# Shaping a minibinder for a DUF1811 family protein

The target is a DUF1811 family protein, or possibly one domain of it, and the starting design is a 92-residue minibinder.

Target sequence: MERRFSEMTPYELTQKIGEFTDKARKAEQMGMINELAVYERKIDMAKAYLMDPESFRPGQIYYVDDRAFKIDHMKGTFAWGTFENSEERHAYPISLLKKEKQ

Starting design: SEVFERIFKQIARELVAIEDAFKSADLFERAYEAYDDVIVAILKARKANGLGDDDEVTIEVSPKGDSVTYTATFANGKTVEYTLDEDGEITQ

Backbone model:
């Protein structure tokens, strides 16, 4: 990647997400599981830059893969926190945080 | 693959454990984004050393200024290093 996601306009980010989505689809069709995972994570990272980090509040509960996750603090596009019943710290791009279980 | 995901989880834990060593959120995010390219390189280097999927790899992450160094130690004790430089390039 020539430019950082943080330096892209929303239009450029949307174009990149489209490109990664096409590559992920091709990787899946070819059975290239590692490349699929790579492009899926690039999509997650890019989507976080299209979101507003200030809409996420420290101390509130969100959901990562349907598991309750309490935000401790925000840094850039990442939420830092802990899952319910655990003291292990994690950091996720905010694109992976949902306001409700799915 | 299971091997790829195991290494990814190891790197993610390392990055989280050393949060305070990153001078900026931007550097952390670039290191997090770059891990996939680093894993591909590590797996190729492991194969080049005659090791396979059952051979363990230990990865350490060290941010320094505007750069991040990933150090992989293979089951035979050999190490490789990859550096994410300030321009976003992965070099050895």
């Amino acid at each position: 990647m020539e430019r950082r996601f943080s330096e892209m306009t929303p239009y450029e980010l949307t174009q990149k997400i489209g490109e990664f989505t096409d590559k992920a689809r091709k990787a899946e069709q070819m059975g290239m599981i590692n490349e699929l995972a790579v492009y899926e994570r690039k999509i997650d990272m890019a989507k976080a830059y299209l979101m507003d980090p200030e809409s996420f509040r420290p101390g509130q509960i969100y959901y990562v893969d349907d598991r309750a996750f309490k935000i401790d603090h925000m840094k850039g596009t990442f939420a830092w926190g802990t899952f319910e019943n655990s003291e292990e710290r994690h950091a996720y791009p905010i694109s992976l945080l949902k306001k409700e279980k799915q | 693959s299971e091997v790829f995901e195991r290494i990814f989880k190891q790197i993610a834990r390392e990055l989280v454990a050393i949060e305070d060593a990153f001078k900026s959120a931007d550097l952390f995010e670039r290191a997090y984004e770059a891990y996939d390219d680093v894993i591909v390189a590590i797996l190729k280097a492991r194969k080049a050393n005659g090791l396979g999927d059952d051979d363990e790899v230990t990865i350490e992450v060290s941010p320094k200024g505007d750069s991040v160094t990933y150090t992989a130690t293979f089951a035979n004790g050999k190490t490789v290093e990859y550096t994410l430089d300030e321009d976003g390039e992965i070099t050895q």

The binder lays two helices across the target. On the first, E5 and F8 meet the target's R41, while V16 and E19 sit against strands carrying W80. On the second, F28 and Y32 rest on the target's F78, and E29 hydrogen-bonds to its Y49 and T77.

Every structure here, and every verdict on whether binding rises, falls or holds, is computed rather than measured. Each round changes the running best and is compared with it.

## Round 1: D36S and D37E

What happens when one aspartate in the second helix becomes serine and its neighbor lengthens to glutamate? Computed binding goes up, and both changes carry forward.

S36 gives up the aspartate's salt bridge to the target's R41 but still touches V38. D37 only grazed the target's K42, whereas E37 forms a salt bridge with it and also contacts V38. The longer reach may be what helps, though neither change is tested alone.

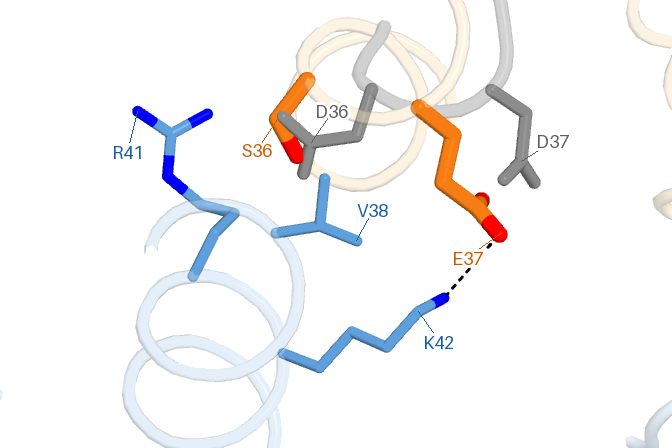
D36S and D37E beside the target's V38, R41 and K42, with old side chains gray, new ones orange and target residues blue. In every panel, a dashed line is a polar contact in that particular model; a bond that most other predictions lack is treated as absent in the text.

## Round 2: F4A

Can alanine replace a phenylalanine early in the first helix? The change is expected to reduce affinity and is dropped.

F4 lies against N34 and A37 on a target helix. Alanine hardly reaches N34 and loses A37, so its lone methyl group probably covers too little of this patch.

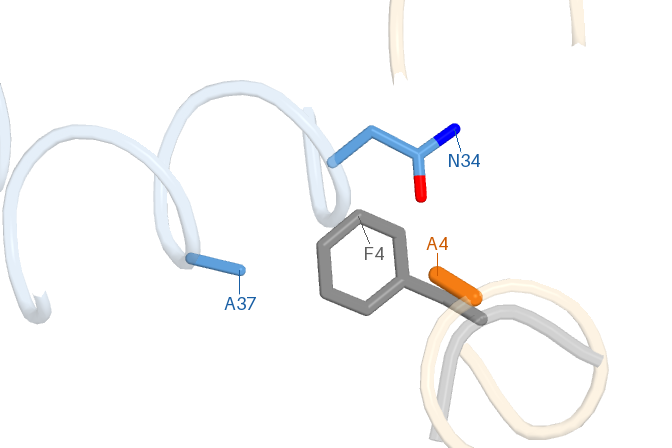
F4A with the target's N34 and A37.

## Round 3: V16T

How does threonine fare in place of the similarly shaped valine in the first helix? It makes a poorer predicted binder, so valine stays.

V16 nestles against the target's W80, R89, H90 and A91. Threonine keeps all but R89, yet swaps a methyl for a hydroxyl that gains no hydrogen bond to the target. Tucking in that polar group is a likely cost.

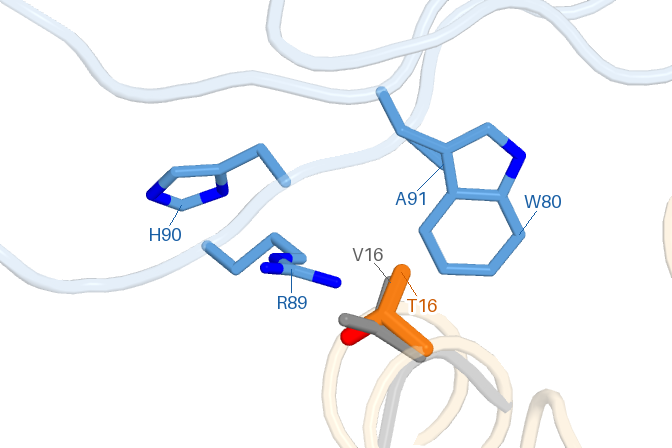
V16T among the target's W80, R89, H90 and A91.

## Round 4: D26H and Y32M

What if the second helix trades an acid for histidine and a tyrosine for methionine? By the model, the design is far less likely to bind, and the pair is discarded.

D26 had a salt bridge to the target's R4 and a hydrogen bond to S6, while Y32 touched R41, M45, F78 and P93. The variant cannot be placed reliably on the target, so its contacts cannot tell us which change matters more.

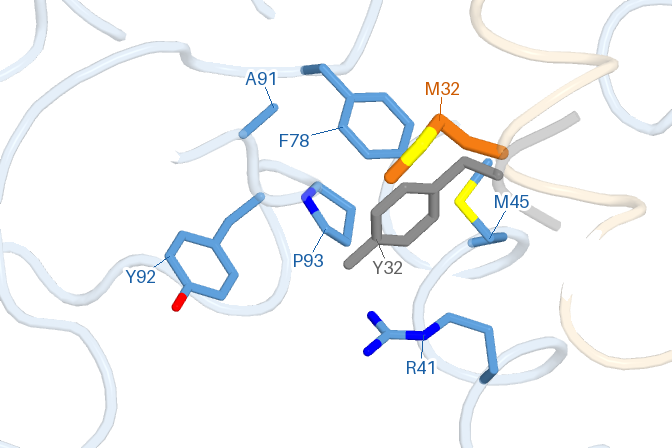
Y32M with the target's R41, M45, F78 and P93.

## Round 5: E29N

Will a shorter, neutral side chain serve at position 29 in the second helix? Computed binding goes down, and E29 is retained.

The glutamate hydrogen-bonds to the target's Y49 and to both the side chain and backbone of T77. Asparagine keeps the side-chain bonds, stays against F78 and picks up M45, but loses the backbone bond. The full network seems to need glutamate's reach or charge.

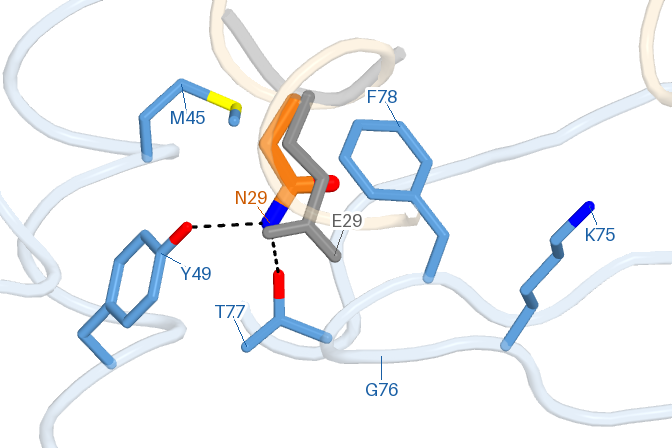
E29N near the target's M45, Y49, T77 and F78.

## Round 6: G88N

What comes of adding a side chain at a glycine in the binder's fourth strand? The result is a better predicted binder and becomes the running best.

The glycine had no lasting contact with the target. Asparagine hydrogen-bonds to the backbone of the target's E2 and leans on R4, and the binder's neighboring E89 gains a bond to the backbone of M1. Together these appear to secure the target's N-terminal loop, whose exposed backbone suits polar partners.

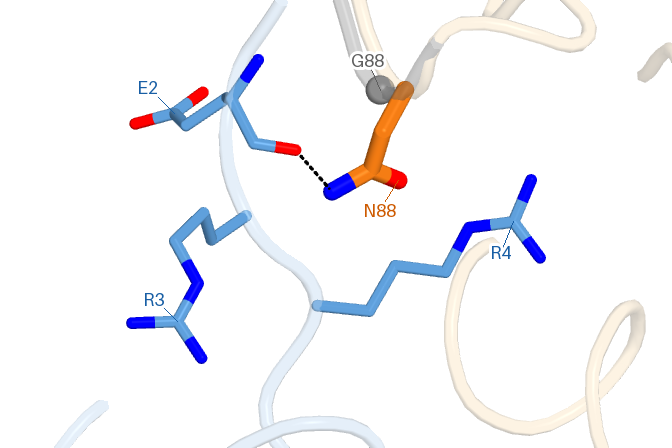
G88N alongside the target's E2, R3 and R4.

## Round 7: V16W and V40L

How do larger hydrophobic residues, one in each helix, affect the design? They are expected to reduce affinity, and neither is kept.

Tryptophan gains the target's Y92 and a hydrogen bond to the backbone of A91, but loses W80 and R89. At binder position 40, leucine shifts the contact from the target's N34 to E35 and V38. Leaving W80 could be costly, but either change may be responsible.

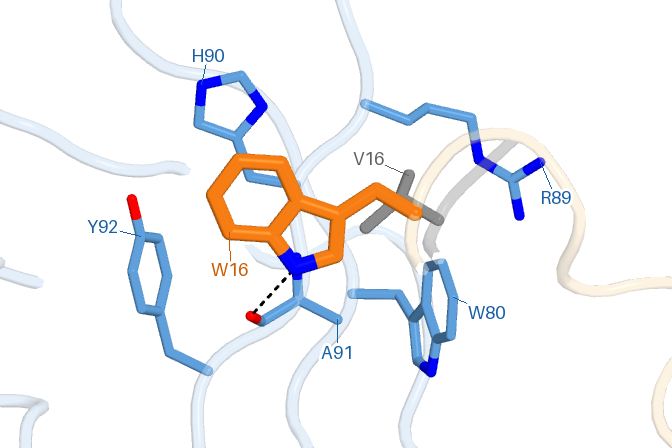
V16W with the target's W80, R89, H90, A91 and Y92.

## Round 8: E5F and Y32H

What about phenylalanine for an acid in the first helix, with histidine for tyrosine in the second? Computed binding goes down sharply, and the running best stands.

The binder's new F5 touches the target's A37 but cannot keep the glutamate's salt bridge to R41. H32 holds on to the target's F78 while losing M45 and P93. A charge pair and nonpolar packing vanish together, so the drop cannot be assigned to just one.

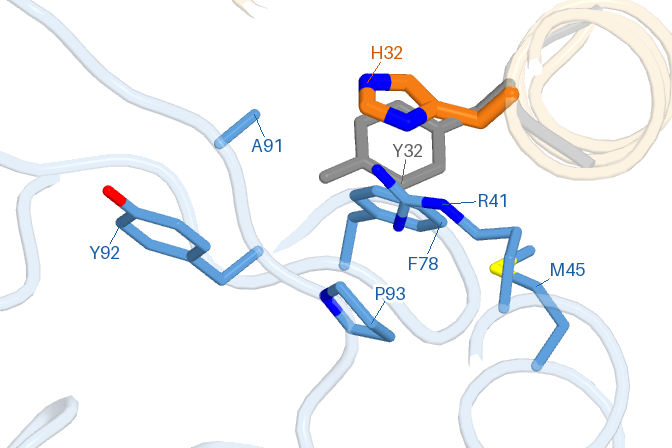
Y32H near the target's R41, M45, F78 and P93.

## Round 9: D26E and Y35S

What follows when the second helix gets a longer acid and a serine in place of a tyrosine? The pair is expected to enhance affinity and joins the running best.

E26 preserves the salt bridge to the target's R4 and the hydrogen bond to S6, and now packs against S6 too. The binder's D87 also gains a backbone-to-backbone bond with the target's E2. Y35 had already lost its initial hold on the target's R41, and serine makes no stable contact either. A closer fit to the target's N-terminal end is plausible, but the credit belongs to the pair.

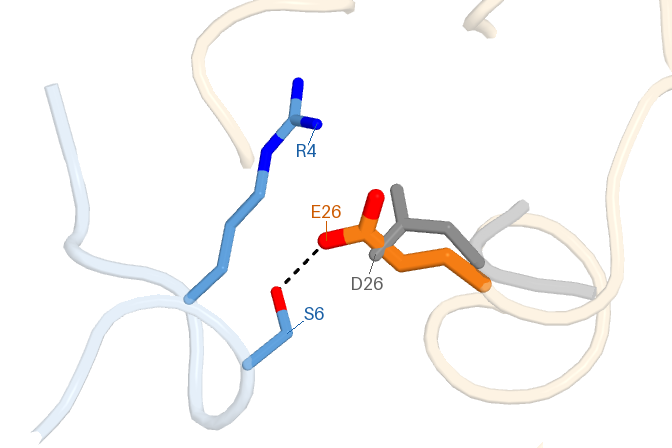
D26E with the target's R4 and S6.

## Round 10: V16I

Does one extra carbon matter at position 16? Computed binding is essentially unchanged, so valine remains.

Isoleucine keeps the target's W80, R89 and H90 and adds A91, which valine no longer touches in the running best. Meanwhile, the binder's E19 loses its hydrogen bond to the target's H73. The site seems to accept either branched, nonpolar side chain.

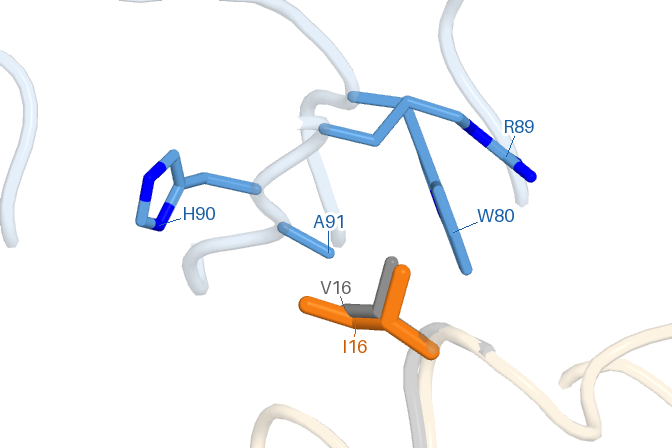
V16I against the target's W80, R89, H90 and A91.

## Round 11: F8L and V16I

And if that isoleucine comes with leucine at position 8 of the same helix? The design is about as likely to bind, by the model, and is not adopted.

Leucine rests on the target's R41 as phenylalanine did, suggesting that this contact needs no ring. I16 repeats its previous contacts. Among other shifts, the binder's Y32 gains contact with R41 while E5 loses its salt bridge there.

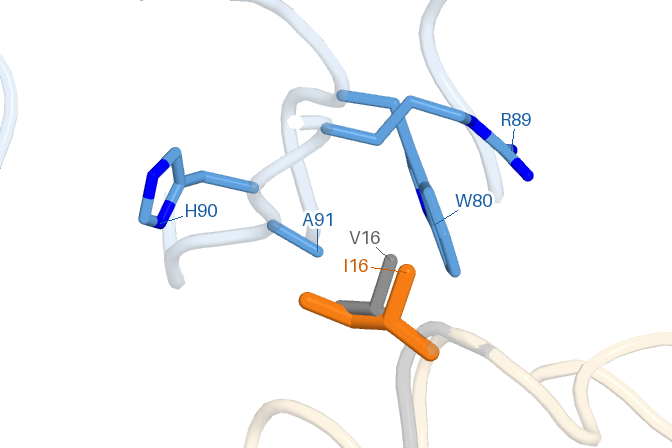
V16I, from the F8L and V16I pair, with the target's W80, R89, H90 and A91.

## Round 12: E29L

Can a hydrophobic side chain take over position 29? This is a much poorer predicted binder, and it is set aside.

Leucine still touches the target's F78 but cannot hydrogen-bond to Y49 or T77. The binder's E33 also loses its salt bridge to the target's K42. Asparagine kept part of the network and suffered less, which suggests that these hydrogen bonds anchor the helix.

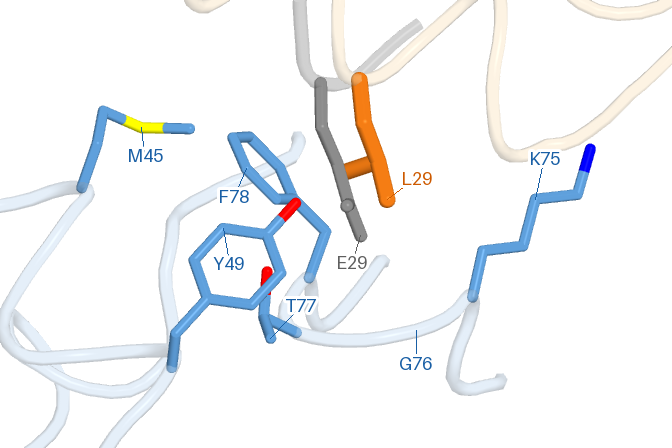
E29L near the target's Y49, T77 and F78.

## Round 13: F4L

How does leucine compare with phenylalanine at position 4? Predicted affinity holds about level, and F4 stays.

Leucine covers the same target residues, N34 and A37. At the target's R41, the binder's E5 loses its salt bridge while S36 gains a hydrogen bond. Set beside the alanine result, this suggests that position 4 needs nonpolar bulk, aromatic or not.

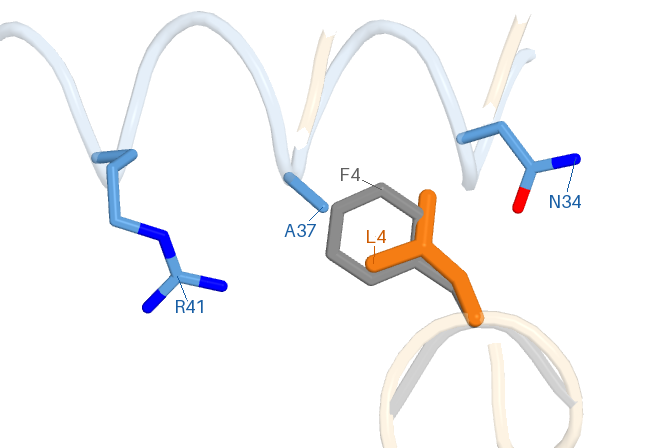
F4L with the target's N34, A37 and R41.

## Round 14: E26Y and E86L

What if two glutamates, one in the second helix and one in a loop, become tyrosine and leucine? Computed binding goes down, and both glutamates are retained.

Y26 lies against the target's R4 without the former salt bridge or the bond to S6. L86 scarcely meets R4, where the backbone of E86 made a hydrogen bond. This arginine probably prefers acidic, polar company, though the two losses are not separated.

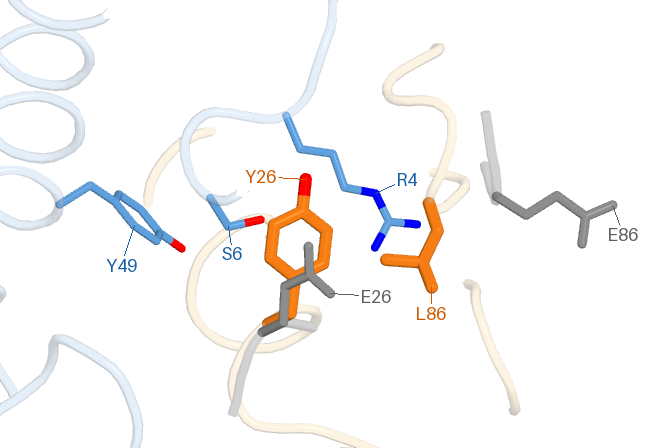
E26Y and E86L around the target's R4 and S6.

## Round 15: R13E and Y32D

What does a new acid in each helix do? The variant is an equally good predicted binder, give or take, and the running best is unchanged.

E13 turns a salt bridge with the target's E88 into a like-charge encounter. D32 loses the target's M45 and P93 but keeps F78 and forms a salt bridge with R41, which the binder's E5 releases. The new bridge may offset the losses. Tyrosine 32 thus appears replaceable, at least in this pairing.

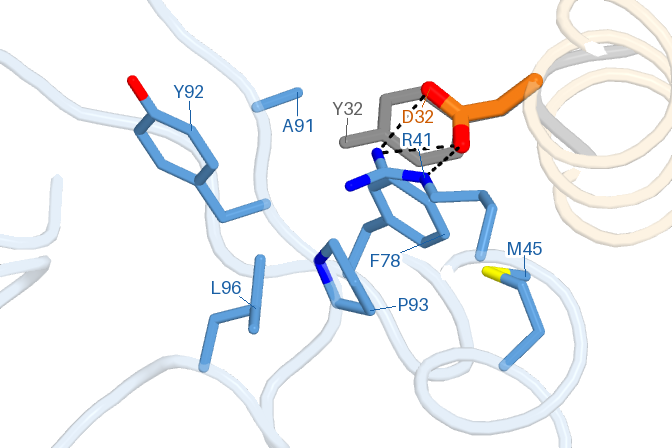
Y32D with the target's R41, M45, F78 and P93.

## Round 16: F28W

How does a larger ring fare at position 28 in the second helix? Computed binding stays about the same, so phenylalanine is kept.

Tryptophan touches the same target residues, F78, W80 and A91, while the binder's E19 loses its links to the target's H73 and R89. This aromatic patch seems to have room for either ring.

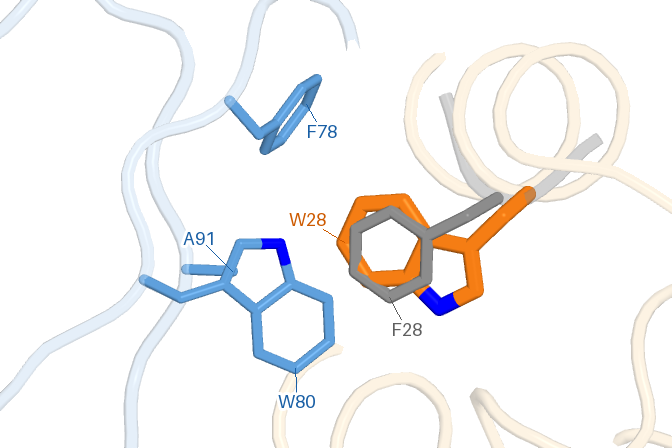
F28W against the target's F78, W80 and A91.

## Round 17: R30K and E89D

What is the effect of two charge-preserving swaps, in the second helix and the fourth strand? By the model, the design is less likely to bind, and neither carries forward.

K30 remains near the like-charged R4 of the target but no longer packs against it. The shorter D89 loses the bond to the backbone of the target's M1, and the binder's D87 loses its backbone bond to E2. The hold on the N-terminal loop appears to loosen, through either change or both.

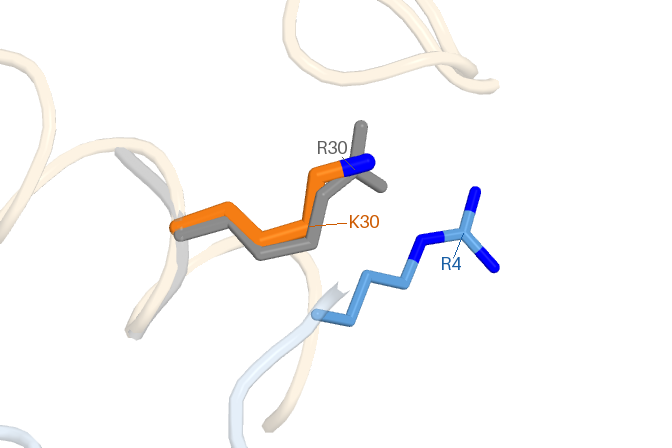
R30K beside the target's R4.

## The resulting design

The overall best is the design from round 9, carrying D26E, Y35S, D36S, D37E and G88N. It is a far better predicted binder than the start, with a confidently modelled interface.

Final design: SEVFERIFKQIARELVAIEDAFKSAELFERAYEASSEVIVAILKARKANGLGDDDEVTIEVSPKGDSVTYTATFANGKTVEYTLDEDNEITQ

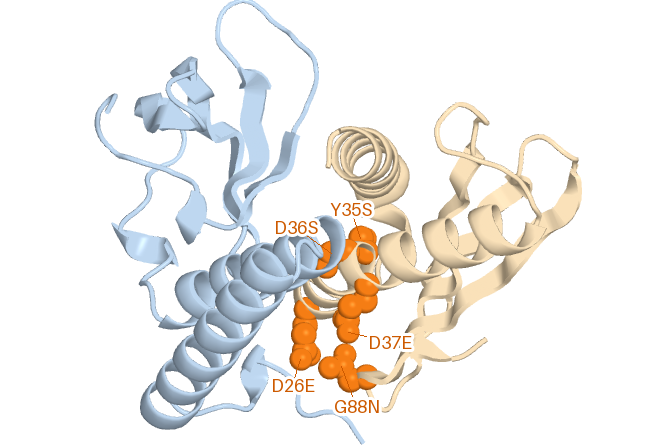
The whole final complex, with the target pale blue, the binder pale orange and side chains that differ from the start as orange spheres.

## What this target wants

The predictions favor glutamate at binder position 29, bonded to the target's Y49 and T77, and nonpolar side chains around it on the interface. That means valine or isoleucine at 16 against W80, phenylalanine or tryptophan at 28 against F78 and W80, and phenylalanine or leucine at 4 and 8. Position 32 is less settled: tyrosine packs broadly, aspartate is tolerated in one pairing, and methionine and histidine appear only in much poorer pairs.

They also favor polar partners for the target's N-terminal loop and basic residues. Asparagine at binder position 88 has direct support, while glutamates at 26, 37, 86 and 89 are supported by paired changes and their modelled contacts.

The changes to avoid, by these predictions, are alanine at 4, threonine at 16, and asparagine or especially leucine at 29. Be wary, too, of oversizing position 16 or stripping the acids around the target's R4.